Researcher: The target is a DUF1844 domain-containing protein from Alphaproteobacteria: MSPDSSNEPVDVRLTADEALVLFDLLSRWTEGADVARPTPEMFETSAEPIALVGLLSQLQKQLVAPFERDFAEQVDRARARLMASYGEDFQLGA

The starting nanobody, numbered sequentially, is: QVQLVESGGGLVQAGDSLRLSCAASGLTSSLLLMGWFRQAPGREREFVASIDWKRGSSYGTDSVKGRFAISRDNAKNTMYLQMNSLKPEDTAVYYCAAVLRDSSGRTSSYWGQGTQVTVSS

Predicted structure:
Amino acid sequence: MSPDSSNEPVDVRLTADEALVLFDLLSRWTEGADVARPTPEMFETSAEPIALVGLLSQLQKQLVAPFERDFAEQVDRARARLMASYGEDFQLGA
Amino acid sequence: QVQLVESGGGLVQAGDSLRLSCAASGLTSSLLLMGWFRQAPGREREFVASIDWKRGSSYGTDSVKGRFAISRDNAKNTMYLQMNSLKPEDTAVYYCAAVLRDSSGRTSSYWGQGTQVTVSS
């Protein structure tokens, strides 16, 4: 890949469960005062939250599930499946 | 109670334009997303376009890309779909849908009654 193509898009595959949980998380972080969100010192620079908003944008373009009547239940099930696979006490860096 | 009311449908000829509106009222929590879906006779309802309410970023399915444009007026809680270069295959009932999120993070979806768009050749 040449330097002139550094902005070439990168395709990423997520499972349906990962996509639902990430959409739910990132949309909560961008809305409402009642939601805890990362403090600025958790990031090296603002480039990191900028990239997260970019990911949210891509998820919005690909997901119609948020319009489904049972979306909240779908998210709950997706969370349960991920925790069953990786452990309920899973933590980053553990 | 949350209500979504579509308007602007009608009978037009191929190549014409229409503008659909969807007014949301009775909102109990924040709008997260709004979108347009359509259902042609004998077919399943399909996604057309959506817009993130706070940021205004939007997406349209491939079959309408370049021809349809979604927009919103935050002050009026109203979404629009500008439909240009209409084709007979765009004939369908068009539904407005909205996703709201309450302060606990729970989402709910709401749907309008639909408005008929008929494109004759």

Modeller: All structures and binding effects here are predicted rather than measured.

Researcher: What does p.Arg55Val do in the binder's CDR2?

Modeller: It is predicted to be tolerated. Arginine lies against target Val53 and Leu56, while the shorter valine reaches only Val53, suggesting that the extra reach matters little. The starting design remains the reference.

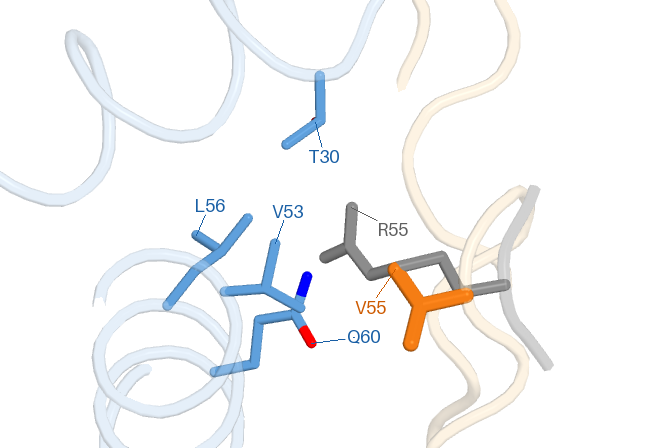
Binder p.Arg55Val near target Val53 and Leu56, with the old side chain gray, the new one orange and target residues blue. Here and below, any dashes link polar atoms that lie close in one sampled model; the description keeps to bonds found in a majority of the models.

Researcher: And p.Asp52Ser + p.Ser109Lys, in CDR2 and CDR3?

Modeller: The modelled interface deteriorates sharply. In the reference, Asp52 touches target Gln60, and Ser109 hydrogen-bonds to the target's Phe67 backbone. The variant cannot be placed reliably, and either change could be responsible. Neither stays.

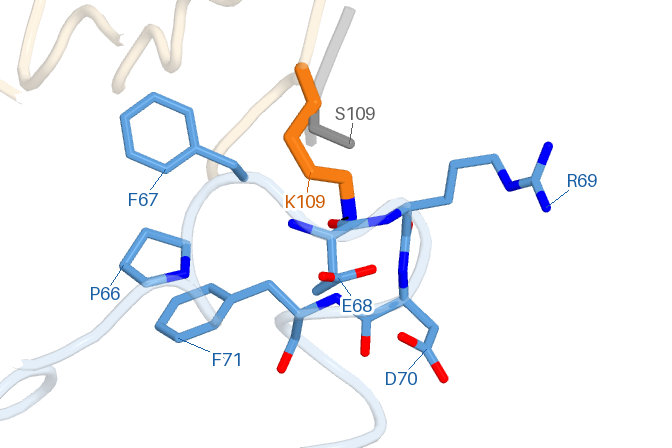
Binder p.Ser109Lys with target Pro66 through Phe71.

Researcher: What about p.Ser109Gln alone?

Modeller: This is a better predicted binder and becomes the reference. Glutamine trades serine's hydrogen bond to the target's Phe67 backbone for one to the Pro66 backbone, and rests along Phe67, Glu68 and Arg69. A longer, neutral polar side chain seems to suit this stretch, where helix gives way to loop.

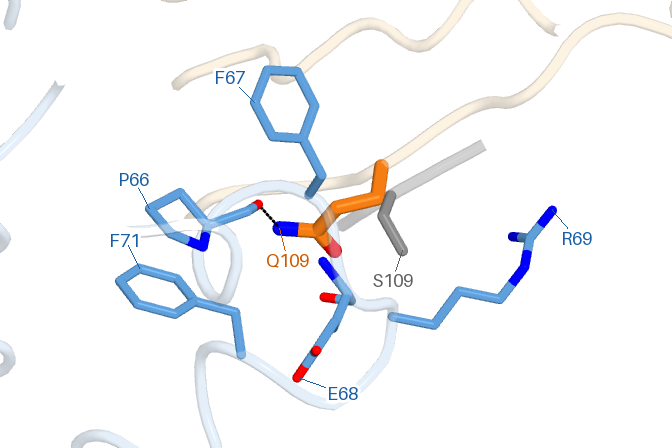
Binder p.Ser109Gln with target Pro66, Phe67, Glu68 and Arg69.

Researcher: How does p.Gly35Arg + p.Ser103Asp fare, in CDR1 and CDR3?

Modeller: It is predicted to be severely damaging, and is dropped. Gly35 grazes target Phe67, while Ser103 pairs backbone to backbone with target Asp34. Arginine might crowd Phe67, and aspartate might repel Asp34, but no dependable binding arrangement emerges, and the effects cannot be separated.

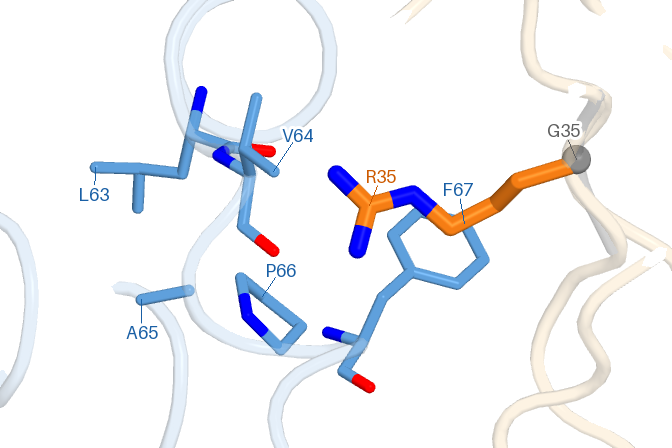
Binder p.Gly35Arg, laid onto the earlier design's pose, with target Leu63 through Phe67.

Researcher: What comes of p.Arg101Lys + p.Gly105Val, both in CDR3?

Modeller: The pair is expected to hurt, so the reference stands. Arg101 forms a salt bridge with target Asp24 and a hydrogen bond to Ser27. Lysine keeps the charge but loses those bonds, settling against target Glu31. Valine, like the glycine it replaces, hardly reaches the target. The lost bonds may matter, but so might stiffening the loop by removing glycine.

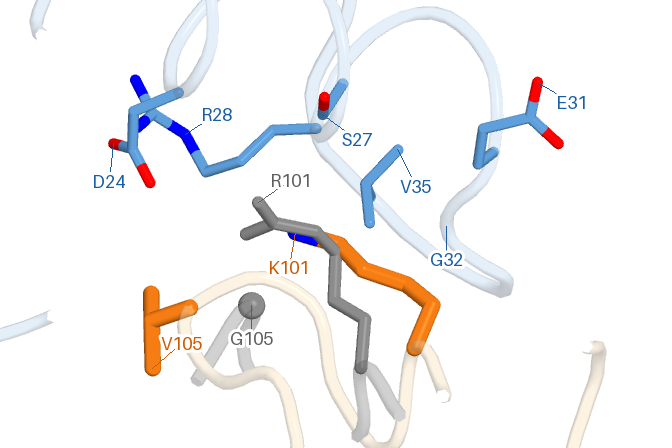
Binder p.Arg101Lys + p.Gly105Val with target Asp24, Ser27, Arg28 and Glu31.

Researcher: Does p.Arg55Gln make a difference?

Modeller: Predicted binding is essentially unchanged. Glutamine touches target Val53, as arginine does in the current reference, so the positive charge appears dispensable. Arg55 stays.

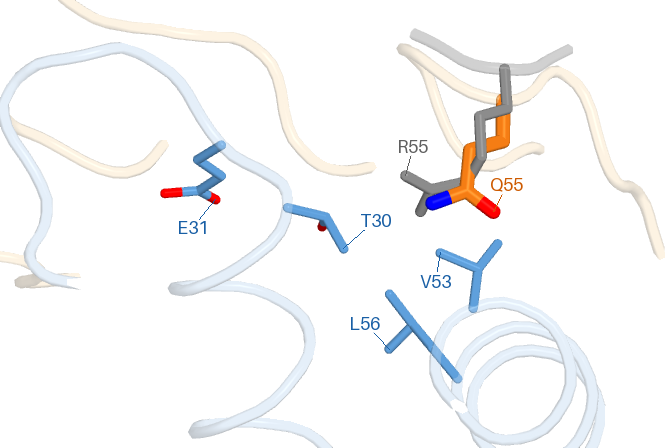
Binder p.Arg55Gln near target Glu31, Val53 and Leu56.

Researcher: And an aromatic there, p.Arg55Tyr?

Modeller: That is predicted to be tolerated, without displacing the reference. The ring covers target Thr30 as well as Val53, and binder Ser57 gains a hydrogen bond to target Gln60. Binder Ser103 and Trp111 lose some packing, perhaps cancelling those gains.

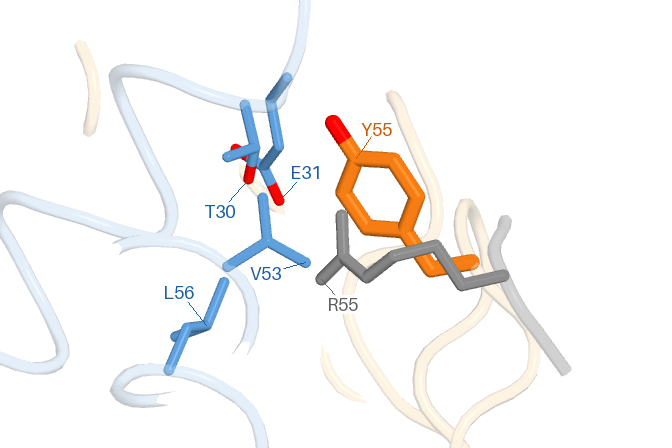
Binder p.Arg55Tyr near target Thr30 and Val53.

Researcher: What happens with p.Leu32Tyr + p.Tyr59His, in CDR1 and CDR2?

Modeller: The modelled interface improves, and both changes enter the reference. Leu32 touches target Ser27 and Glu31; tyrosine also reaches Phe23 and hydrogen-bonds to Gln60, linking two helical stretches. His59 preserves tyrosine's contact with target Lys61 and adds a hydrogen bond to its backbone. Either change could supply the gain, which comes even though binder Arg101 loses its salt bridge to target Asp24.

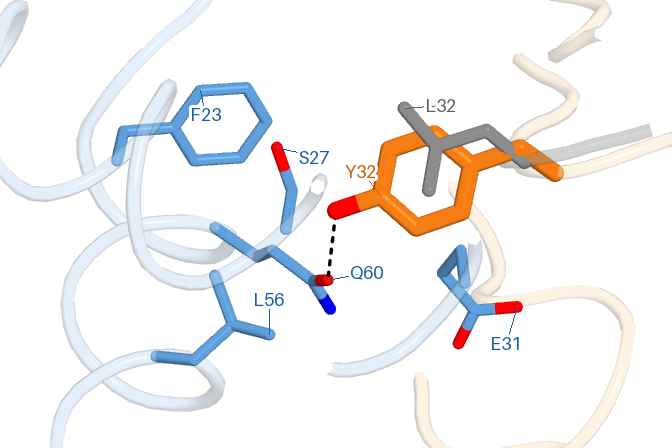
Binder p.Leu32Tyr with target Phe23, Ser27, Glu31 and Gln60.

Researcher: What about p.Ser104Trp in CDR3?

Modeller: It is expected neither to help nor to hurt, and is not kept. Serine and tryptophan both merely brush target Val35, so the large ring apparently finds little surface to cover.

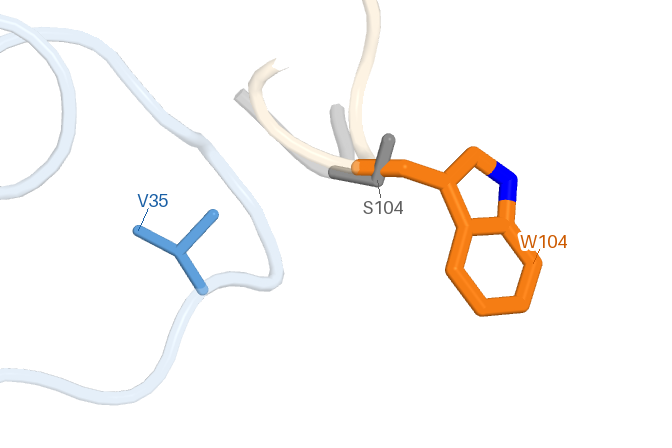
Binder p.Ser104Trp near target Val35.

Researcher: How does p.Tyr32His compare?

Modeller: It is a poorer predicted binder. Histidine holds on to target Glu31 but loses tyrosine's packing against Phe23 and Ser27 and its hydrogen bond to Gln60. The smaller ring probably cannot span that distance. Tyr32 stays.

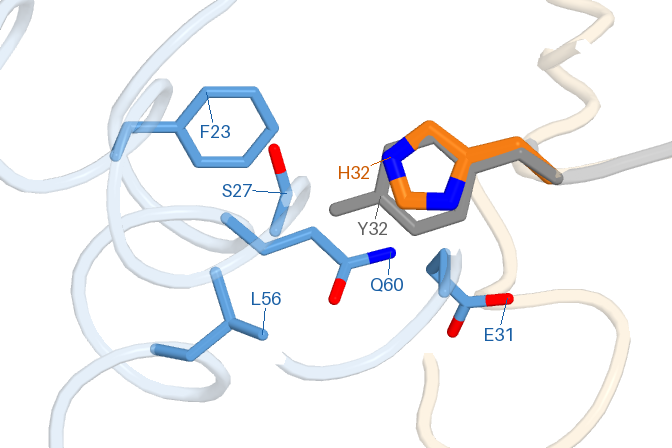
Binder p.Tyr32His with target Phe23, Ser27, Glu31 and Gln60.

Researcher: And p.Gly35Ser + p.His59Arg?

Modeller: Together they are predicted to be damaging, and both are discarded. Arg59 extends histidine's backbone hydrogen bonding from target Lys61 to Gln60 and Leu63 as well. Ser35 presses on target Phe67, which glycine only skims, while binder Ala97 loses touch with that ring. Crowding at Phe67 could outweigh the new bonds, though the arginine may itself be costly.

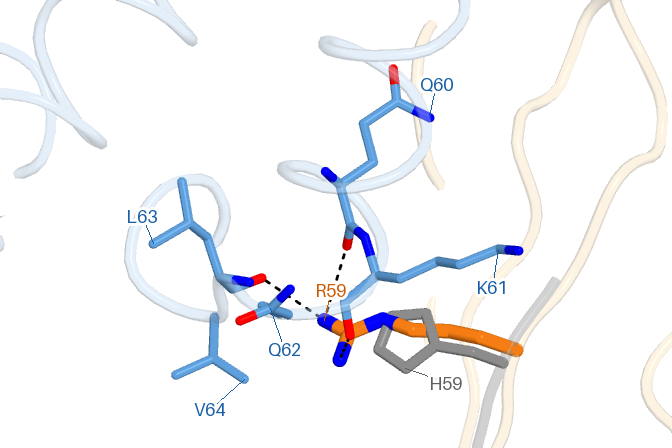
Binder p.His59Arg with target Gln60, Lys61, Gln62 and Leu63.

Researcher: What is the effect of p.Tyr32Arg?

Modeller: The modelled interface deteriorates, so tyrosine remains. Arginine still touches target Phe23, and gains a salt bridge with Glu31 and a hydrogen bond to Ser27, but gives up the bond to Gln60. Histidine loses that bond too, suggesting that tyrosine's combination of a ring and a far-reaching hydroxyl is worth more here than a charge pair.

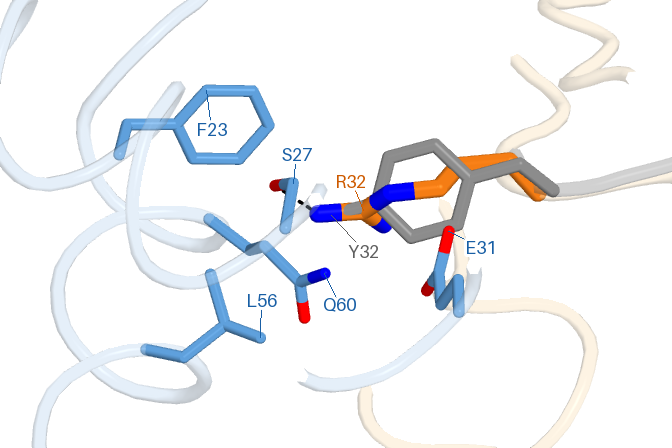
Binder p.Tyr32Arg with target Phe23, Ser27, Glu31 and Gln60.

Researcher: What about p.Asp52Asn + p.Ala98Ile, in CDR2 and CDR3?

Modeller: This step is expected to hurt, and the reference is unchanged. Asparagine keeps aspartate's hydrogen bond to target Gln60 while removing a negative charge near target Glu31. Isoleucine, like alanine, makes only glancing contact with target Phe67. These contacts do not explain the loss.

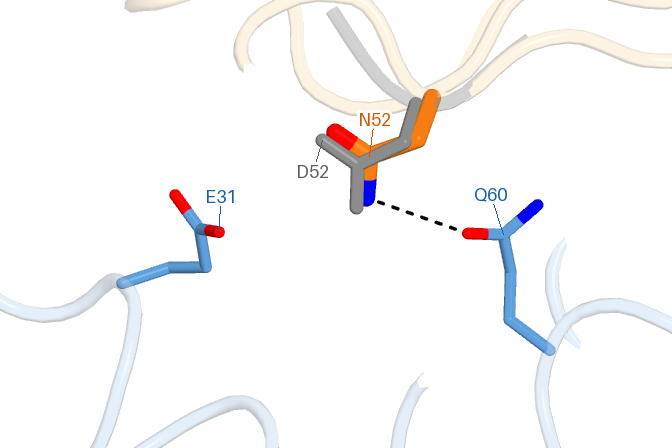
Binder p.Asp52Asn with target Glu31 and Gln60.

Researcher: And p.Leu33Tyr + p.Ser104Tyr, in CDR1 and CDR3?

Modeller: The result is a poorer predicted binder, so neither is retained. Leu33 rests on target Phe67, and tyrosine adds Phe23 and Pro66. Tyr104 lies against target Asp34, whereas serine only brushes Val35. The broader contact leaves the decline unexplained, and neither change can be singled out.

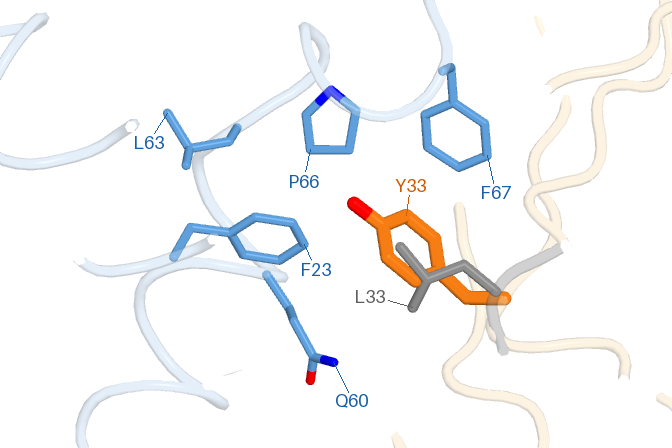
Binder p.Leu33Tyr with target Phe23, Pro66 and Phe67.

Researcher: What does p.Arg101Leu do?

Modeller: It is predicted to be advantageous and joins the reference. By now Arg101 has no salt bridge to target Asp24; it hydrogen-bonds to Ser27 and lies against Ser27, Arg28 and Glu31. Leucine keeps the packing on Ser27 and Glu31, while binder Tyr32 takes over the hydrogen bond to Ser27 and binder Ser103 gains one to target Asp34. Removing a positive charge beside target Arg28 may also help, which would fit lysine bringing no gain in its paired step.

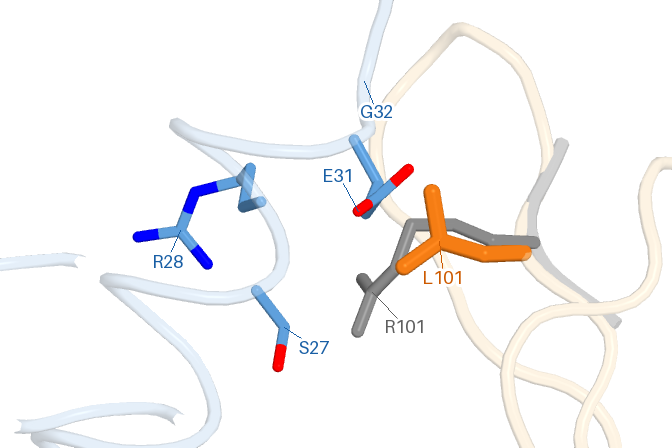
Binder p.Arg101Leu with target Ser27, Arg28 and Glu31.

Researcher: And p.Gly35Leu?

Modeller: The modelled interface deteriorates greatly, and glycine stays. Leucine packs directly against target Phe67, but binder Ser50 and Ala97 both lose contact with that ring. Glycine probably leaves the space Phe67 needs, consistent with the declines in the paired steps containing arginine or serine here.

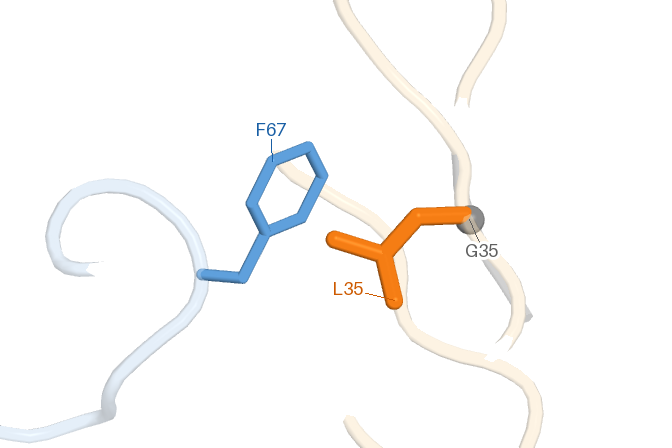
Binder p.Gly35Leu with target Phe67.

Researcher: Which design comes out best overall?

Modeller: The one carrying p.Leu32Tyr + p.Tyr59His + p.Arg101Leu + p.Ser109Gln. It is a far better predicted binder than the start, with a confidently modelled interface: QVQLVESGGGLVQAGDSLRLSCAASGLTSSLYLMGWFRQAPGREREFVASIDWKRGSSHGTDSVKGRFAISRDNAKNTMYLQMNSLKPEDTAVYYCAAVLLDSSGRTSQYWGQGTQVTVSS

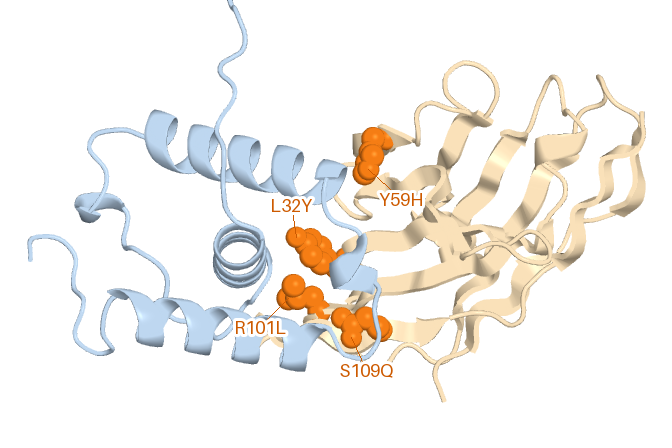
The whole final complex, with the target pale blue, the binder pale orange and side chains differing from the start as orange spheres.

Researcher: What does this target want from a binder?

Modeller: The predictions favor a roomy, largely hydrophobic pocket for target Phe67, lined by binder Leu33, Phe37, Ser50, Ala97, Val99 and Trp111, with glycine at 35. Framework Phe37 and Phe47 cover target Val64.

Around that pocket, they favor tyrosine at binder 32, spanning target Phe23, Ser27 and Gln60, and uncharged leucine at 101, against Ser27 and Glu31. Gln109 and His59 supply hydrogen bonds to the target backbone, though histidine's own benefit is not isolated. Asp52 bonds to target Gln60 and Ser103 to Asp34, and both are best left alone on the limited evidence of paired changes. Binder position 55 accepts varied side chains, and 104 accepts tryptophan, without predicted gain.

The models argue against bulk at binder 35, against histidine or arginine at 32, and against assuming that an extra contact or salt bridge improves the interface.